The target was a HEAT repeat domain-containing protein from Bacillota: MEQHDLSKIQKLQEKGKSDKIIKYLSSSDDTVVVAALEALSRIKDEDSVNSIAHMIDNPDPKIRVEAAKALGSIGTEYAKTYLLHRLNAEQDETVKAAIKEALHTLAEHH

The starting antibody Fv, numbered sequentially along each chain, was: VH: EVTLKESGPALVKPTQTLTLTCTFSGFSLSTSFIGDGWIRQPPGKALEWLANIFWDDIKYYNPSLKNRLTISKDTSKNQVVLTMTNMDPVDTATYYCARIDFGRLDVWGQGTMVTVSS VL: DIQMTQSPSSLSASVGDRVTITCLASEDILLFLAWYQQKPGKAPKLLIYAASKLQSGVPSRFSGSGSGTDYTLTISSLQPEDFATYYCQQWLLVPYTFGGGTKVEIK

Predicted starting complex, target first:
């Protein structure tokens, strides 16, 4: 079940099927959601980046942390902008720390 | 060549509302990841950040000027508008608009001097 | 709010001198710092962004360094046209505060 979804996400990533991976972001299994975020961060097309960016507003702070990591991995101006905007609105200290770490990674690579 | 130009009144009376317009030339305000910022400088004093607006309509305001500032944009006119209510003589300054490439103000207007006096 | 403290507030130096201006942030700003030059009667001009990256068209005698809370602008050999006031600005958190400025006067 979970292992089936993880294997399917990996195959979809290899084919660049971002539209199908995005559907896994609504899974009730956090491991599946994280795998989808990682896969989308490797595809880096517009739909992938937009879908990860919407997850930074997710009500679960654990998911917001993983979205921040995914945006940091993308490393584009779009990802940096979303991270900075969210940092200014974020109240959870663990999420703030993850956003700052992602931003620090982006700053070092420029 | 990208240029920005501030326009608005040179003289405002206390309590009036100031309206300033920033007009972009040689560049589209709708360009992704770009913004417009407003900065002021009282005579002989330091720069003070006022407000930002970004291509996606996200806005930030200096909290020290609570509820006095409103920023908006009209992409069809390539313009940004700043309003500042309840003007006071301490608000006398040169007002600049500048293009934001996030993390920097890379193009500045020439500035417009606004005097608040009876 | 992040406070930006520039020092010194003013300095005098001779042509050819190495000039150092510092900016201290009240908390870690993660290299999100810009430096501007402003000559009398003119709008500011961007020199450095991301703490150390030189803006296009800026002479190589200007450099930026630092991390965390402590940042420095260096002019390696001061020229007559470098008479100006210099400002830092942080870009991590709203309000995007400027430092108080450093006026550089040429002897």
């Amino acid at each position: 079940m979970e292992q089936h979804d993880l294997s399917k996400i990996q195959k979809l990533q290899e084919k660049g099927k971002s539209d199908k991976i995005i559907k896994y972001l609504s899974s009730s299994d956090d491991t599946v959601v994280v795998a989808a975020l990682e896969a989308l961060s490797r595809i880096k097309d517009e739909d992938s980046v937009n879908s990860i960016a919407h997850m930074i507003d997710n009500p679960d702070p654990k998911i917001r942390v993983e979205a921040a990591k995914a945006l940091g991995s993308i490393g584009t101006e779009y990802a940096k902008t979303y991270l900075l905007h969210r940092l200014n609105a974020e109240q959870d200290e663990t999420v703030k720390a993850a956003i700052k770490e992602a931003l620090h990674t982006l700053a070092e690579h420029h | 060549e990208v240029t920005l130009k501030e326009s608005g009144p040179a003289l405002v009376k206390p309590t009036q509302t100031l309206t300033l317009t920033c007009t972009f030339s040689g560049f589209s305000l709708s360009t992704s990841f770009i913004g417009d910022g407003w900065i002021r400088q009282p005579p002989g004093k330091a720069l003070e950040w006022l407000a930002n607006i970004f291509w996606d309509d996200i806005k930030y305001y200096n909290p020290s000027l609570k509820n006095r500032l409103t920023i908006s944009k009209d992409t069809s006119k390539n313009q940004v508008v700043l309003t500042m209510t309840n003007m006071d003589p301490v608000d006398t300054a040169t007002y600049y608009c500048a293009r934001i490439d996030f993390g920097r103000l890379d193009v500045w207007g020439q500035g417009t001097m606004v005097t608040v006096s009876s | 709010d992040i406070q930006m403290t520039q020092s010194p507030s003013s300095l005098s130096a001779s042509v050819g001198d190495r000039v150092t201006i510092t900016c201290l942030a009240s908390e870690d700003i993660l290299l999100f710092l810009a430096w501007y030059q402003q000559k009398p009667g003119k709008a500011p001009k961007l020199l450095i962004y991301a703490a150390s990256k030189l803006q296009s068209g800026v002479p190589s005698r200007f450099s930026g360094s630092g991390s965390g809370t402590d940042y420095t602008l260096t002019i390696s050999s001061l020229q007559p046209e470098d008479f100006a006031t210099y400002y830092c600005q942080q870009w991590l958190l709203v309000p995007y505060t400027f430092g108080g400025g450093t006026k550089v006067e040429i002897k």

All structures and outcomes reflect how a prediction model saw the interface, not laboratory measurements.

The mutant VH F102Y/VL L93T was predicted to impair binding severely. In the starting template, VH Phe102 lay against target Thr81 and VL Leu93 against target Leu87. Both mutations put a hydroxyl into a nonpolar contact, which may have been costly to bury, but the mutant could not be placed reliably enough to check this.

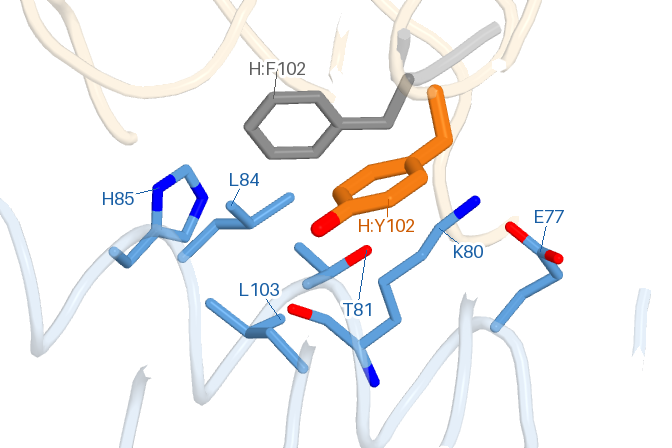
VH F102Y is overlaid on the template pose near target Glu77, Thr81 and Leu84, with the old side chain gray, the new one orange and target residues blue. In every panel, a dashed line is a polar contact in that particular model; only those that persist from model to model count as bonds in the text.

With VH D56T/Y60R, computed binding went down sharply. VH Tyr60 had rested on target Asn88, while VH Asp56 only grazed target His85. Removing a negative charge and replacing a ring with a flexible cation may have suited this patch poorly, although no dependable pose emerged to show how.

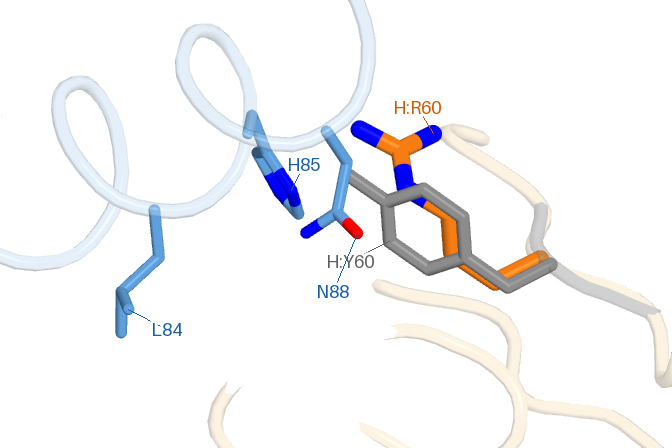
VH Y60R is overlaid on the template pose beside target Leu84, His85 and Asn88.

VH S32V/VL F32I was expected to help and became the template. VH Val32 brushed target Tyr78, whereas serine had made no consistent contact. VL Ile32 kept the phenylalanine's contact with target Leu84 but no longer packed against Leu103. Branched aliphatic side chains may have fitted these surfaces better, though neither mutation was tested alone.

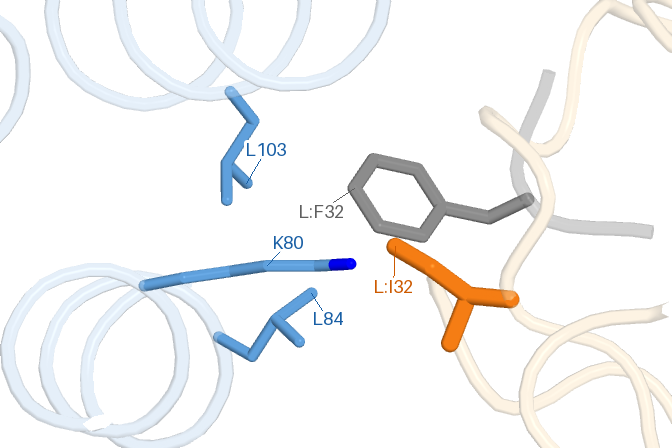
VL F32I is shown with target Lys80, Leu84 and Leu103.

Computed binding went up with VH F33A/G103F/VL W91Y, and all three mutations were carried forward. Alanine at VH 33 gave up most of the packing against target Tyr78, Thr81 and Tyr82. In CDR-H3, however, VH Phe103 covered target Thr81, Leu84 and His85, where glycine had made no lasting contact. VL Tyr91 only skimmed target Leu84. Nearby, VH Val32 settled on target Tyr78, VH Trp55 met target Thr81, and VH Tyr60 hydrogen-bonded to target His85. Moving aromatic bulk from CDR-H1 to CDR-H3 plausibly seated the loops better on the helix.

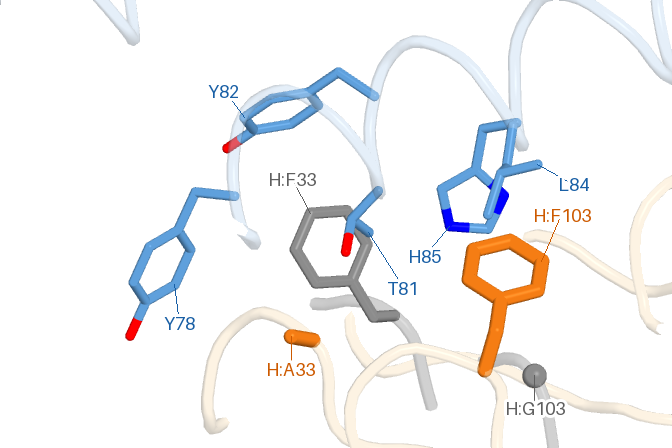
VH F33A/G103F is shown with target Tyr78, Thr81, Tyr82, Leu84 and His85.

VH S30T/V32P left computed binding about the same and was not kept. VH position 30 stayed out of the interface, VH Pro32 met target Tyr78 as valine had, and VH Ala33 gained packing on that ring. Either compact nonpolar residue seemed adequate at VH 32.

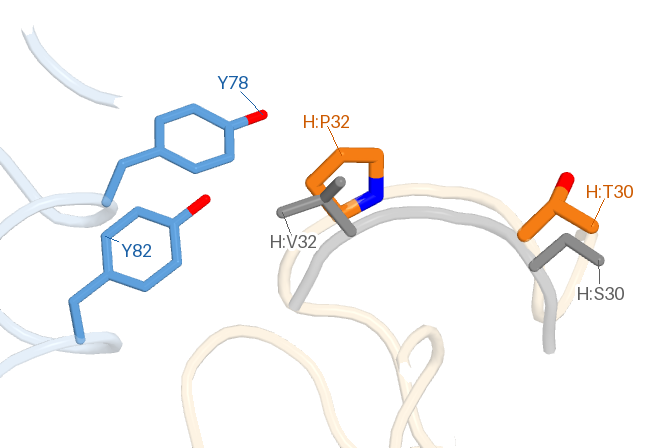
VH S30T/V32P is shown with target Tyr78 and Tyr82.

The mutant VH F54M/I58L/VL L93V was expected to hurt. Both new CDR-H2 residues still contacted target His85, and VL Val93 still reached target Leu87. However, VL Leu30 and Ile32 lost target Leu103, and Ile32 also lost target Lys80. These losses may have outweighed a new hydrogen bond from VH Asp56 to target His85 and closer packing of VL Tyr91 on target Leu84.

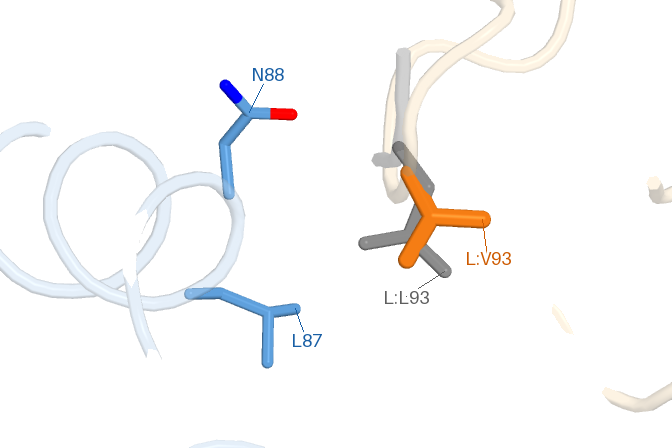
VL L93V is shown with target Leu87 and Asn88.

No clear change in binding was predicted for VH Y60T/VL K53E, so the template stood. Threonine gave up the tyrosine's hydrogen bonds to target His85 and its packing on His85 and Asn88. Meanwhile, VL Glu53 in CDR-L2 hydrogen-bonded to target His110, and VH Asp56 to target His85. These carboxylate-histidine pairs may have offset the loss.

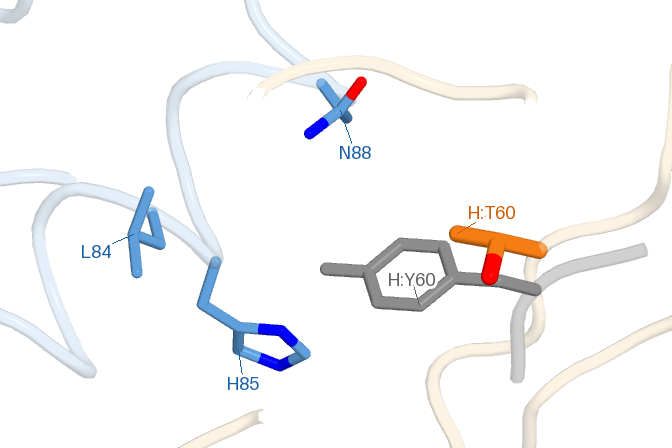
VH Y60T is shown with target Leu84, His85 and Asn88.

VL L31N/L93I was predicted to be neutral and was set aside. VL Asn31 lay against target Ala107 and VL Ile93 against target Leu87, just as the leucines had. The first site apparently tolerated a polar residue, and the second a differently branched hydrophobe of equal size.

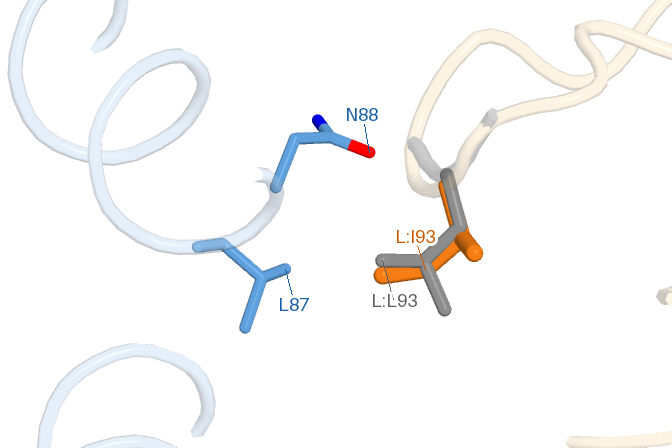
VL L93I is shown with target Leu87 and Asn88.

Computed binding fell steeply for VH F102G/VL L30Y. Glycine removed the ring that had rested on target Glu77 and Tyr78, and VH Arg104 lost its salt bridge to Glu77, perhaps because CDR-H3 became more flexible. VL Tyr30 retained target Lys100, but both it and VL Ile32 lacked the template's contact with target Leu103. Either chain could therefore have been responsible.

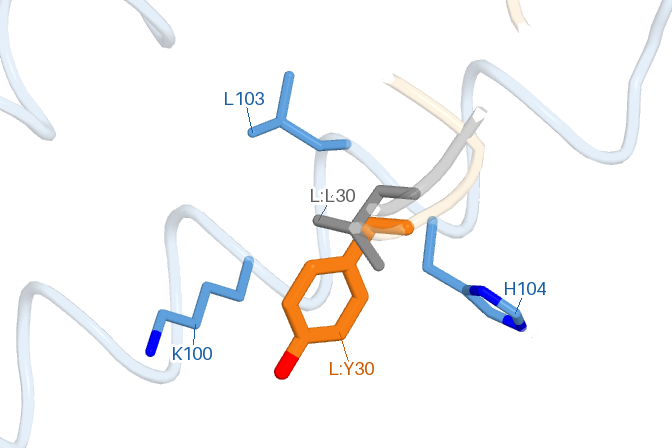
VL L30Y is shown with target Lys100, Leu103 and His104.

VH Y60W/VL L31Y was expected neither to help nor to hurt, and the template was retained. VH Trp60 exchanged the tyrosine's hydrogen bonds to target His85 for packing across Asn88 and Ala89, while VH Asp56 again bonded to His85, possibly compensating. VL Tyr31 stayed on target Ala107, further suggesting a permissive position.

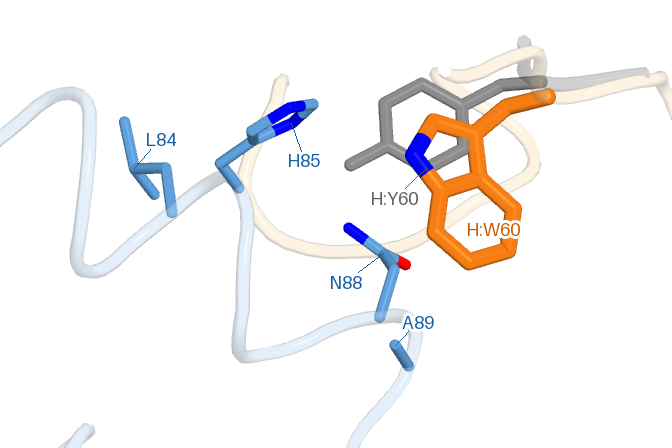
VH Y60W is shown with target Leu84, His85, Asn88 and Ala89.

VH F102L/VL Y91L was predicted to impair binding greatly. VH Leu102 sat on target Thr81 and Leu84 instead of Glu77 and Tyr78. Its neighbor VH Phe103 left target Thr81 and His85 for Lys80, and the VH Arg104 salt bridge disappeared. VL Leu91, like tyrosine, hardly reached target Leu84. Retaining hydrophobicity was apparently not enough to preserve the arrangement of CDR-H3.

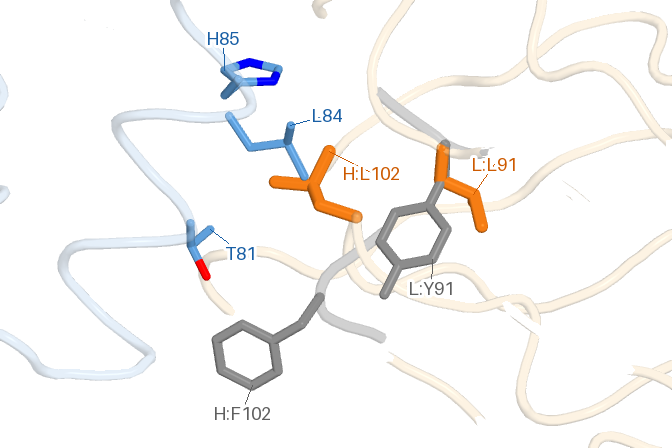
VH F102L/VL Y91L is shown near target Thr81, Leu84 and His85, with the template overlaid on the mutant pose.

A large drop in computed binding followed VH F54S/VL V94L. VL Leu94 preserved both the packing and the backbone hydrogen bond to target Asn88. In contrast, VH Ser54 scarcely touched target His85, which phenylalanine had covered, and VH Tyr60 lost its bond to that histidine's backbone. The missing ring was the likelier cause, although it was not tested separately.

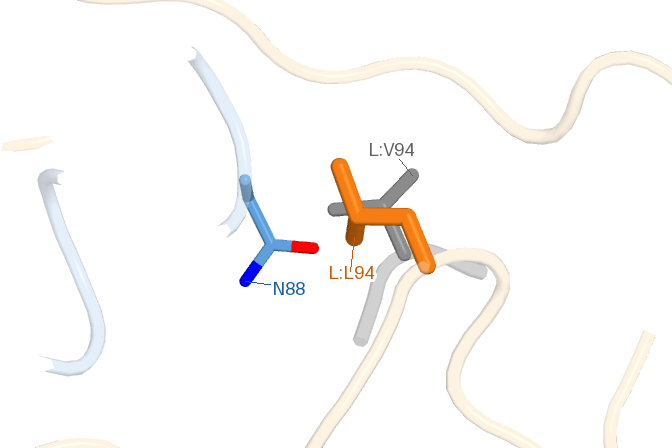
VL V94L is shown with target Asn88.

VH I58H/VL E27D/I32K was expected to hurt badly. In the template, VH Ile58 contacted target His85, VL Ile32 nestled among target Lys80, Leu84 and Leu103, and VL Glu27 had no regular partner. A lysine beside two leucines and another lysine would probably be unfavorable, but without a trustworthy pose the cause remained open.

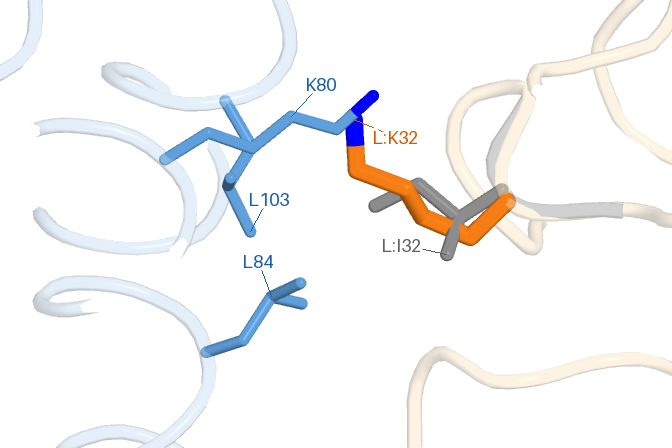
VL I32K is overlaid on the template pose among target Lys80, Leu84 and Leu103.

VH D56N/VL Y96M was predicted to improve binding and became the template. VH Asn56 lightly touched target His85, and VH Ala33 gained packing on target Tyr78. VL Met96 in CDR-L3 gave up the tyrosine's hydrogen bond to target Asn88, so that bond appeared dispensable. These small contact changes did not readily explain the gain.

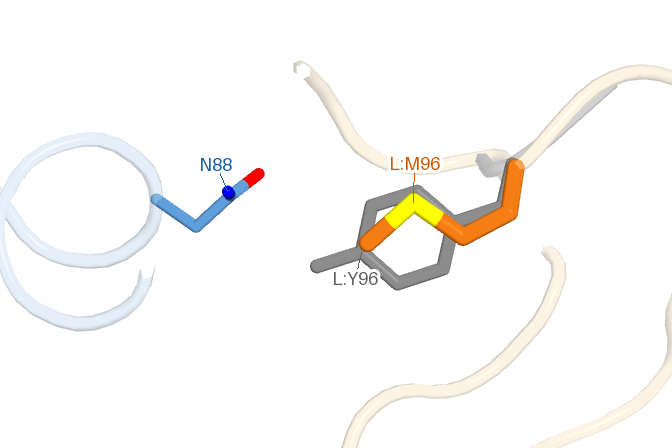
VL Y96M is shown with target Asn88.

With VH F54R/F102V/VL Y91L, computed binding went far down. The pose shifted: VH Arg54 lay on target Thr81 rather than His85, and VH Val102 on target Lys80 and Leu84 rather than Glu77 and Tyr78, while VL Leu91 remained marginal. VH Trp55 lost its packing and VH Tyr60 its hydrogen bond to target His85. VH Asp101 also approached target Glu77, probably adding charge repulsion.

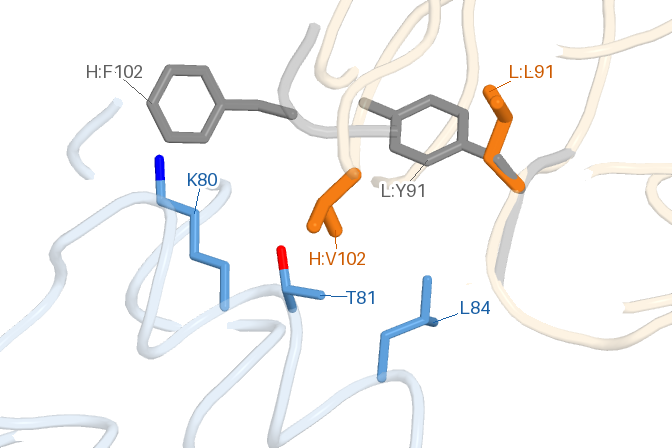
VH F102V/VL Y91L is shown near target Lys80, Thr81 and Leu84, with the template overlaid on the mutant pose.

The best design combined VH S32V/F33A/D56N/G103F with VL F32I/W91Y/Y96M. It had a confidently modelled interface and was predicted to bind far better than the starting Fv: VH: EVTLKESGPALVKPTQTLTLTCTFSGFSLSTVAIGDGWIRQPPGKALEWLANIFWNDIKYYNPSLKNRLTISKDTSKNQVVLTMTNMDPVDTATYYCARIDFFRLDVWGQGTMVTVSS VL: DIQMTQSPSSLSASVGDRVTITCLASEDILLILAWYQQKPGKAPKLLIYAASKLQSGVPSRFSGSGSGTDYTLTISSLQPEDFATYYCQQYLLVPMTFGGGTKVEIK

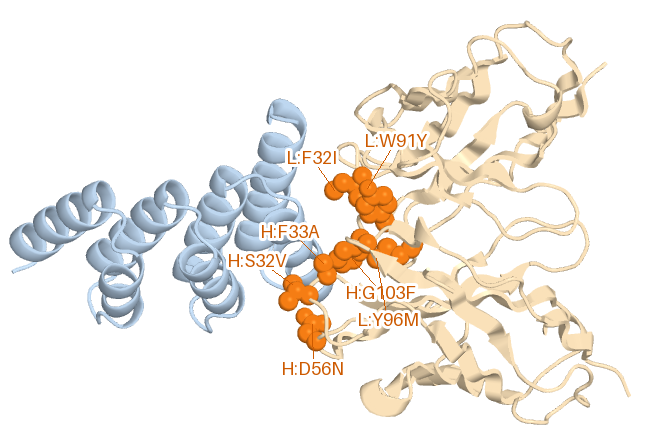
The final complex is shown with the target pale blue, the binder pale orange and side chains that differ from the start as orange spheres.

Overall, the predictions favored mostly nonpolar coverage of the target's helical face from Glu77 to Asn88, extending to Leu103 and Ala107. In CDR-H3, this meant VH Phe102 on target Glu77 and Tyr78, VH Phe103 across target Thr81, Leu84 and His85, and VH Arg104 paired with Glu77, alongside compact residues at VH 32 and 33. Target His85 was best surrounded by the large hydrophobic side chains of VH Phe54, Trp55 and Ile58. Aliphatic residues were favored at VL 30 and 32 against target Leu103 and at VL 92 and 93 against target Leu87, with backbone hydrogen bonds from VL 92 and 94 to target Asn88. VL 31 tolerated varied side chains, and VH 60 accepted threonine or tryptophan in the combinations tried.

The predictions disfavored replacing VH Phe54 or Phe102, putting a positive charge at VH 60 or VL 32, and shortening VL Leu93, although each of these changes was seen only alongside other mutations.